Editing a minibinder against a BrnT family toxin

The target was a BrnT family toxin from Synechococcales, or possibly one domain of it. Its binding site combined a hydrophobic patch of two phenylalanines and a leucine with many polar and charged residues, including several arginines and lysines.

Target sequence: MLPLLPFEFEWDDNKCQRTLQDRGFDFGFASQAFSDPEAFRERDTRLEHGEDRVRLYGQIQKKFVVVFYIERQGRLRIISTRRANSREIQAHRQRRTNASDA

Starting binder, 94 residues: SEEELRRRLAIIFRLLAARGYGAEEIRRIADAAMEALRENGGRIRESEARAIAESVVDKLGITDPKLRERYTSIALTFLFFLSDDEEEEEEEED

The predicted pose of the binder on its target:
């Protein structure tokens, strides 16, 4: 029986601080998007990387963010984050509406 | 509503205080940032956010490059948390 472990986040503190300076929020805030039950994850399988990058589209209260991270061995390394654009917000709302109607 | 604004302001203060910003400098930026949001219809596109934040700081007369960058970060945080990601049925033109 495998225990369910909470997600464990890590990141480069300099990138986190730079994101706050450049965008007004940091990786700590953005990590809350992982708790969005309607979050959508898209795997980036670019061959030149050799690593599994994931793009998460998630909502935190009334804000929508995109989080780029690497997933391995139960740890989540946040690489970068940004605000979702209008198209991404609409797609997220559509997924919520469909889930509620189901 | 006043409760929602208070909640957003608390988030802003907590996040910035954790990075060593003082309450007075945060409060000074708050009024100018809210005015800039109003002037922009409550929505700030990511591509415009830094320029608007810099304008907020310039209106306060801050010229030292390090302080200007520091206060620009404060303004960006206000613009992020106080802007609404549009959720009402705005006439997007059909």
């Amino acid at each position: 029986m495998l225990p369910l472990l909470p997600f464990e986040f890590e990141w480069d503190d300099n990138k986190c601080q730079r994101t706050l300076q450049d965008r007004g929020f940091d990786f700590g805030f953005a990590s809350q998007a992982f708790s969005d039950p309607e979050a959508f994850r898209e795997r980036d399988t670019r061959l030149e990387h050799g690593e599994d990058r994931v793009r998460l589209y998630g909502q935190i209260q009334k804000k929508f963010v995109v989080v780029f991270y690497i997933e391995r061995q139960g740890r989540l390394r946040i690489i970068s984050t940004r605000r979702a654009n209008s198209r991404e917000i609409q797609a997220h709302r559509q997924r919520r509406t469909n889930a509620s109607d189901a | 509503s006043e409760e929602e604004l208070r909640r957003r302001l608390a988030i802003i203060f907590r996040l910035l205080a954790a990075r060593g910003y003082g309450a007075e400098e945060i409060r000074r930026i708050a009024d100018a940032a809210m005015e800039a949001l109003r002037e922009n219809g409550g929505r700030i596109r990511e591509s415009e956010a830094r320029a608007i934040a810099e304008s907020v700081v310039d209106k306060l007369g801050i010229t030292d490059p390090k302080l200007r960058e520091r206060y620009t970060s404060i303004a960006l945080t206000f613009l992020f948390f106080l802007s609404d990601d549009e959720e009402e049925e705005e006439e997007e033109e059909d």

Every structure and outcome below reflects a computer model's view of the interface, and none was measured in a laboratory.

At the start, Phe80 and Phe81 in the binder's fourth helix lay against target Phe25 and Phe29. Binder Glu46, in the third helix, formed salt bridges with target Arg23 and Arg83, while Asp85 in the binder's acidic tail paired with target Lys63. Each step was compared with the parent sequence, meaning the best design up to that point.

Step 1, E46Y, was predicted to destabilize the complex greatly. The binder could no longer be placed reliably on the target. Tyrosine lacks the negative charge that had engaged both target arginines, which probably explains the loss.

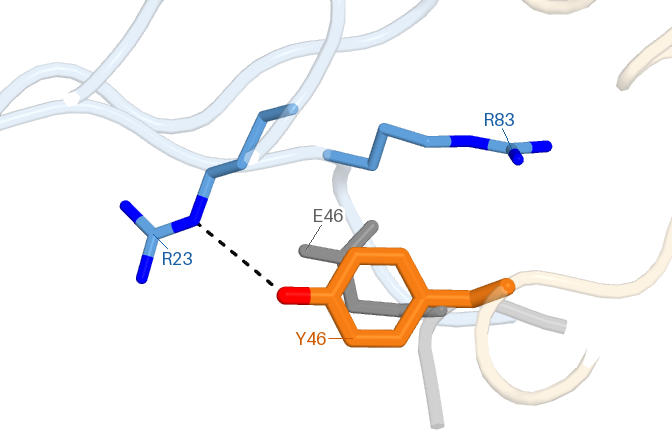
E46Y beside target Arg23 and Arg83, with the old side chain gray, the new one orange and target residues blue. These views use one predicted model apiece and draw its polar contacts as dashes; some don't hold up in repeat predictions, and the text doesn't count them.

Step 2 combined R19T, T77L and F80M, and ranked far worse, with no dependable binding geometry. In the parent sequence, Arg19 in the first helix had a hydrogen bond to target Gln17 and a salt bridge to target Asp26, and Thr77 bonded to the backbone of target Gly24. Both side chains were replaced along with the Phe80 ring, so no single edit could be blamed.

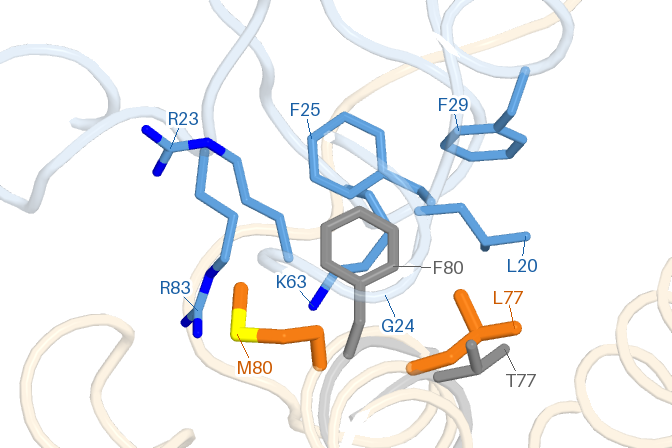
F80M and T77L, overlaid on the parent pose, near target Gly24, Phe25 and Phe29.

Step 3, D85N, gave a much lower predicted affinity. The aspartate had formed a salt bridge with target Lys63, bonded to the backbone of target Phe64 and touched target Ile89. Asparagine kept only the Ile89 contact. Because the two side chains are similar in shape, the charge appeared to matter.

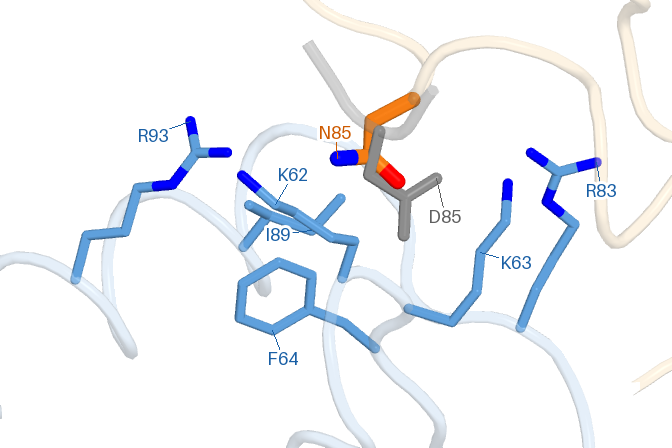
D85N with target Lys63, Phe64 and Ile89.

In step 4, F80Y and E88D left predicted affinity about the same and were not kept. Tyr80 reproduced the phenylalanine's contacts with target Phe25, Phe29, Lys63 and Arg83, suggesting room for a hydroxyl group. In the binder's tail, Asp88 grazed target Ser86, and Glu86 came to rest against target Arg93.

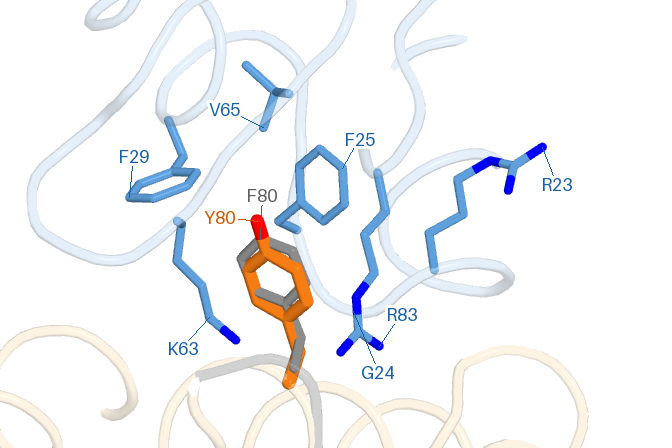
F80Y among target Phe25, Phe29, Lys63 and Arg83.

Step 5 made S73K, F80Y and F81V in the fourth helix and ranked far worse. No reliable complex emerged. Since Tyr80 had just been tolerated, the likelier causes were the long lysine introduced near target Gln21 or the loss of the Phe81 ring from the hydrophobic patch.

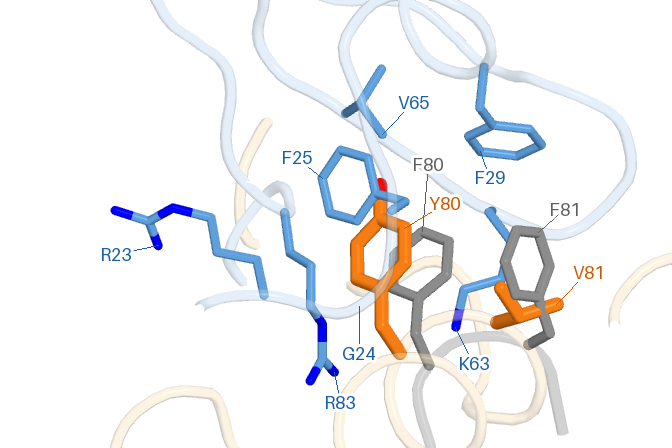
F80Y and F81V, overlaid on the parent pose, near target Phe25 and Phe29.

Step 6, with I44L, E46D and F80W, was predicted to destabilize the complex severely. Trp80 kept the old packing and added target Val65. However, the shorter Asp46 reached only target Arg83, and binder loop position 44 lost its backbone hydrogen bond to that arginine. Binder Arg50 and Leu76 also let go of target Asp22. A shorter acid or a bulkier ring could have shifted the interface, but the edits were not separated.

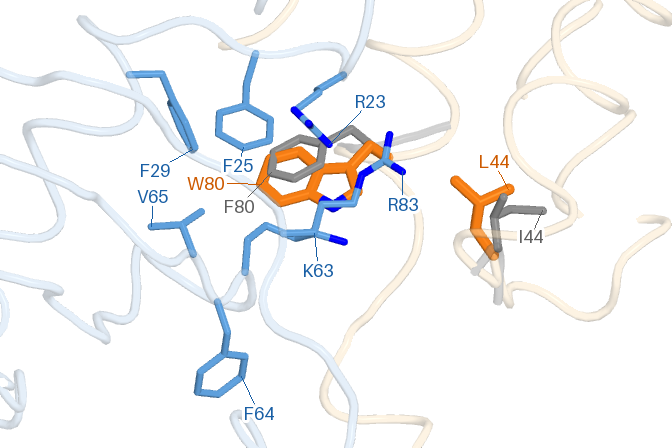
F80W and I44L with target Phe25, Phe29, Val65 and Arg83.

Step 7 paired F80S with F81M, and predicted affinity fell sharply. The binder's position became uncertain. Both rings that had covered target Phe25 and Phe29 were gone, and a small polar serine would offer that surface little in return.

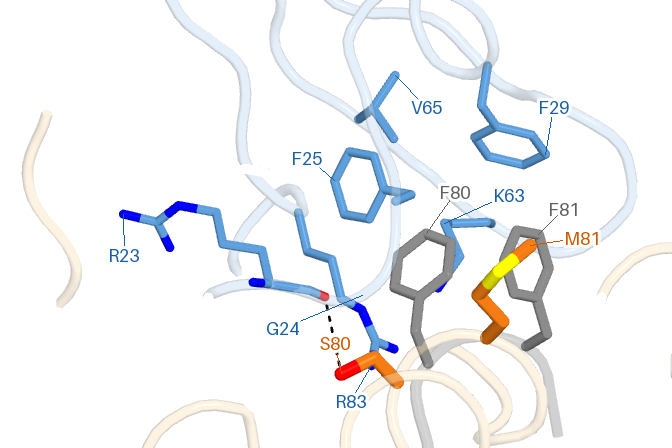
F80S and F81M near target Phe25, Phe29 and Lys63.

Step 8, F80D with E87I, ranked far worse and yielded no trustworthy arrangement of the chains. Binder Glu87 had only brushed target Arg93, whereas Phe80 had packed extensively, making F80D the more probable cause.

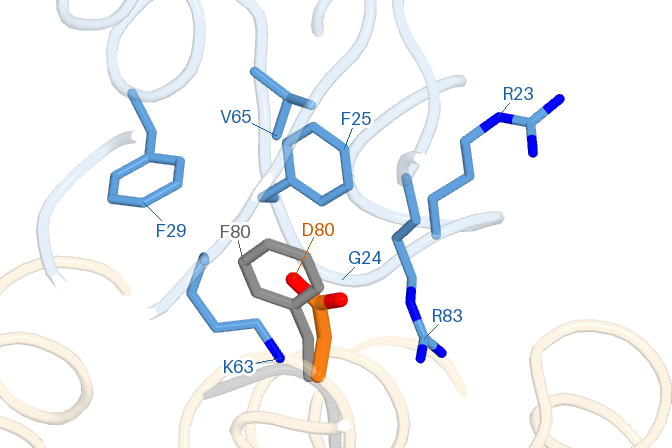
F80D, overlaid on the parent pose, among target Phe25, Phe29 and Arg83.

Step 9 applied F80D alone, and predicted affinity was again much lower. This edit was therefore enough to leave the binding geometry unresolved. Despite the nearby target Lys63 and Arg83, a carboxylate presumably could not replace a ring against two phenylalanines.

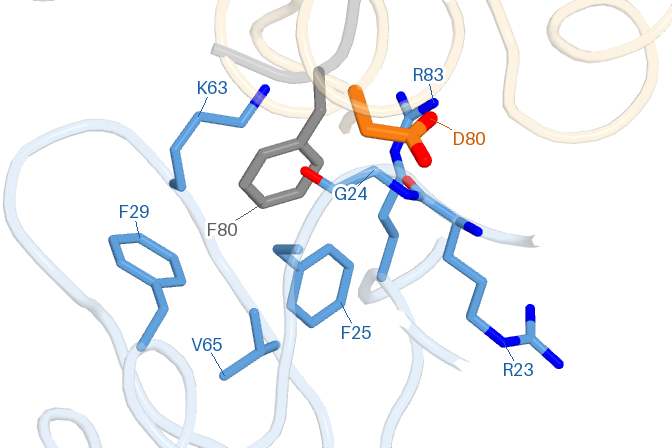
F80D, overlaid on the parent pose, with target Phe25, Phe29, Lys63 and Arg83.

Step 10 combined L76R, T77A and F81M and was predicted to stabilize the complex. Leu76 had simply leaned on target Asp22. Arg76 lay along target Asp22, Arg23 and Gly24 and hydrogen-bonded to the backbone of the first two, as arginine readily does with exposed carbonyls. Ala77 gave up its bond to target Gly24, and Met81 kept target Phe29 but lost Phe25. The new bonds may have outweighed these losses, although no edit was isolated. All three entered the parent sequence.

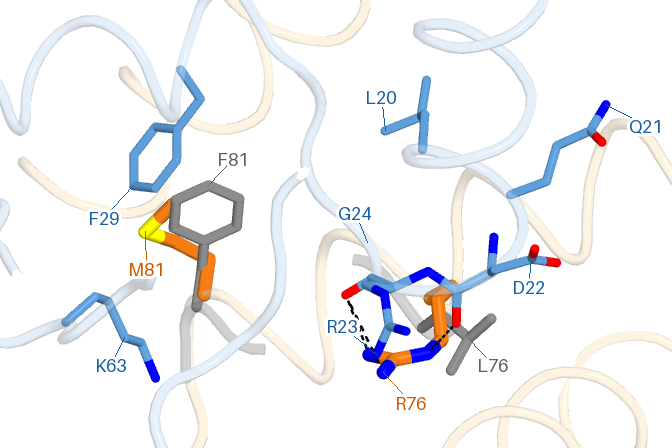
L76R and F81M with target Asp22, Arg23, Gly24 and Phe29.

Step 11, comprising E46Y, F80Y and E86D, ranked far worse than this new parent sequence. The binder had no well-defined placement. Shortening Glu86 may have disturbed its salt bridge to target Arg93, but step 1 pointed to the loss of Glu46 and its arginine partners as the likelier cause.

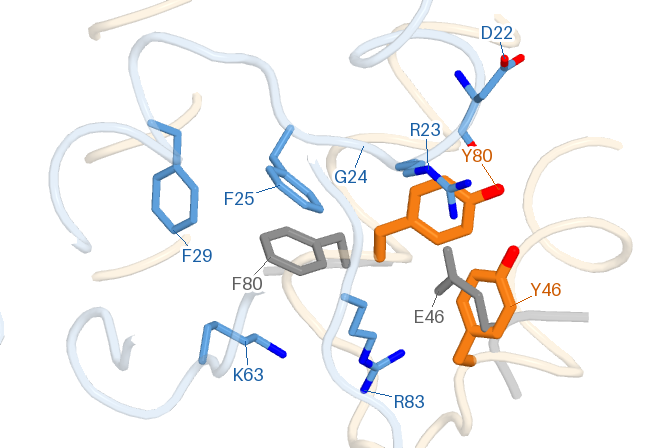
F80Y and E46Y, overlaid on the parent pose, near target Arg23, Phe25 and Arg83.

In step 12, E35R and L82M gave a higher predicted affinity, and both were carried forward. Neither position, in the second and fourth helices respectively, touched the target consistently before or after. Elsewhere, binder Glu4 met target Lys62, and binder Arg50 bonded to the backbone of target Gln21. The edited residues' own contacts did not explain the gain.

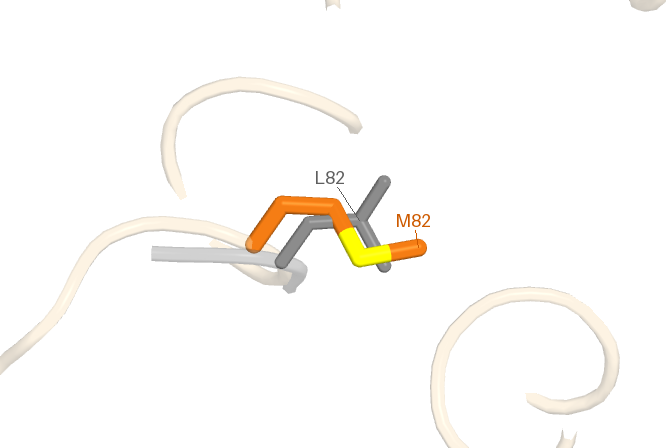
L82M, with no target residue near enough to be drawn.

Step 13, S73T, ranked better and joined the parent sequence. Serine had scarcely reached target Gln21, whereas threonine packed against both Leu20 and Gln21 of the target, plausibly through its extra methyl group. Binder Arg19 gained contacts with target Asp13 and Cys16, and binder Tyr21 bonded to target Gln17. The recent Glu4 contact was lost, as was the salt bridge from binder Arg50 to target Asp22.

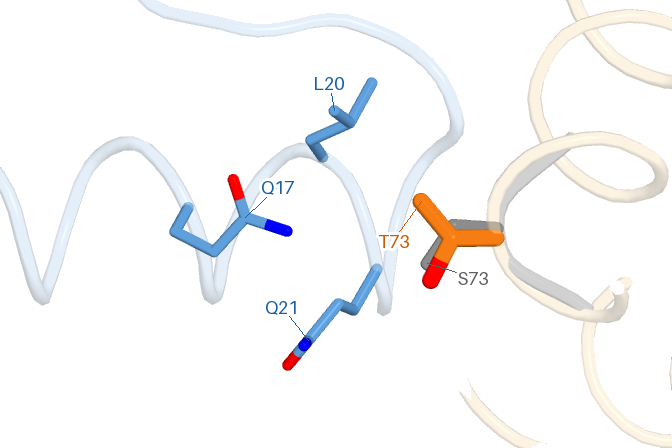
S73T beside target Gln17, Leu20 and Gln21.

Step 14 made E46Y and F80Y, which were predicted to destabilize the complex greatly. Tyr80 preserved the phenylalanine's contacts. Tyr46 lay against target Arg23 and Arg83 and bonded to the Arg23 backbone, but both salt bridges were gone. The binder's first helix also lost packing on target Leu20 and Phe25. Touching the arginines was apparently no substitute for balancing their charge.

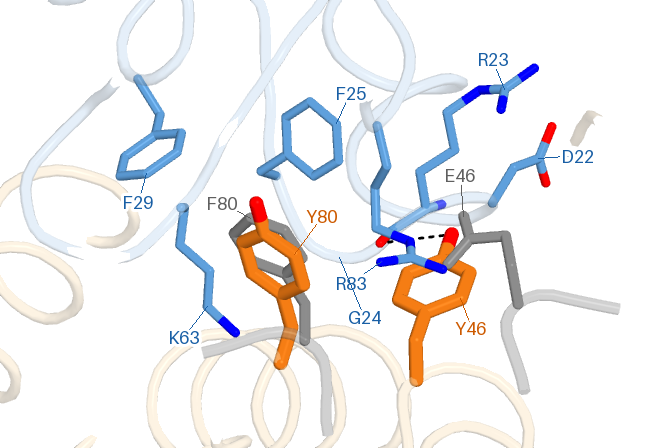
F80Y and E46Y with target Arg23, Phe25, Phe29 and Arg83.

Step 15, R76A with E89D, ranked about the same, so the parent sequence stood. Ala76 lost the arginine's backbone hydrogen bonds and only skimmed the target, while tail position 89 still had no lasting partner. Restored salt bridges from binder Arg19 and Arg50 to target Asp26 and Asp22, respectively, may have compensated. This cautioned against crediting step 10 to Arg76 alone.

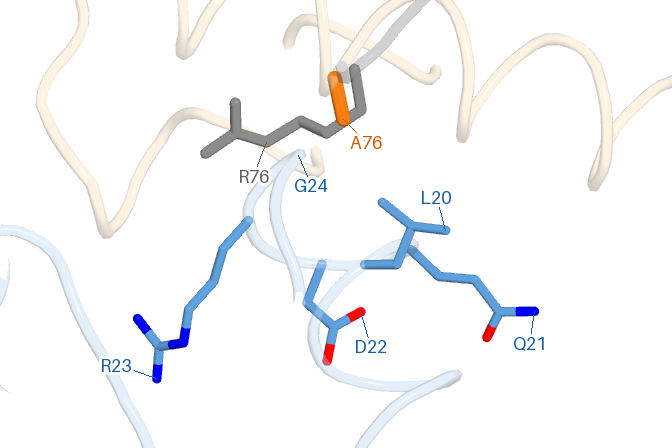
R76A near target Asp22, Arg23 and Gly24.

Step 16, A77V, left predicted affinity essentially unchanged and was not adopted. Alanine had made only glancing contact with target Gly24, whereas valine packed against that residue and target Leu20. However, binder Leu16 lost target Leu20, and binder Arg19 lost target Asp13 and Cys16, possibly cancelling the gain.

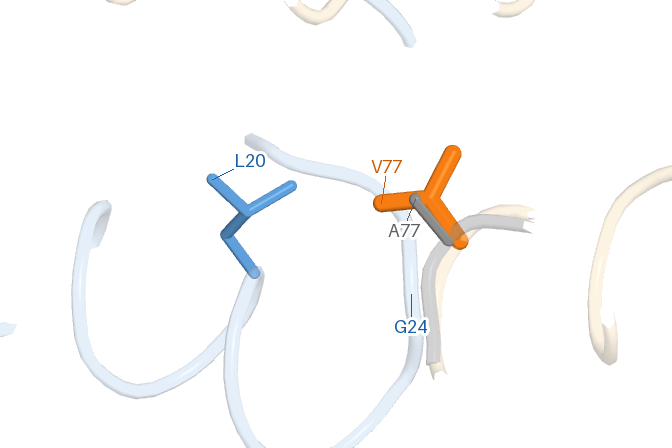
A77V beside target Leu20 and Gly24.

The best design overall came from step 13 and carried E35R, S73T, L76R, T77A, F81M and L82M. It ranked far better than the start, with a confidently predicted interface.

Final sequence: SEEELRRRLAIIFRLLAARGYGAEEIRRIADAAMRALRENGGRIRESEARAIAESVVDKLGITDPKLRERYTTIARAFLFMMSDDEEEEEEEED

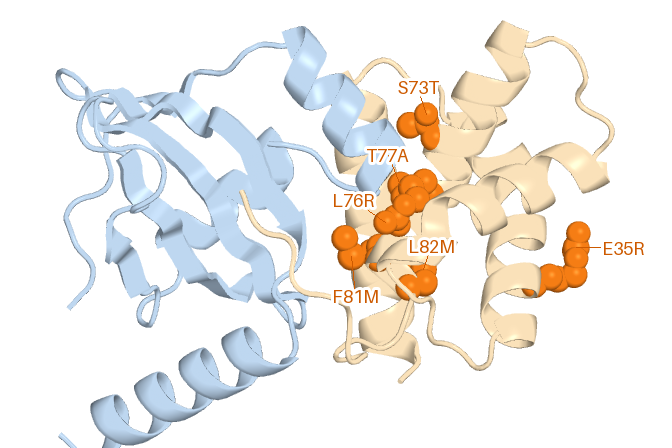
The whole final complex, with the target pale blue, the binder pale orange and side chains that differ from the start as orange spheres.

For this target, the predictions favored two binder anchors: a glutamate at position 46 that reached both target Arg23 and Arg83, and an aromatic ring at position 80 against target Phe25 and Phe29. Phenylalanine served there, and tyrosine appeared tolerable. They also favored threonine at position 73 against target Leu20 and Gln21. Binder Ile11, Leu15, Leu16 and Met81 covered the hydrophobic patch, while Arg19 and Tyr21 bonded to target Gln17. Positions 76 and 77 were more permissive, accepting arginine or alanine and alanine or valine, respectively.

The predictions disfavored tyrosine at binder position 46 and aspartate at position 80. Serine, methionine and tryptophan at 80 also fared poorly, though they were tried only alongside other edits. Neutralizing binder Asp85 was costly in the starting design, so that acid seemed worth keeping even though it was not among the final contacts.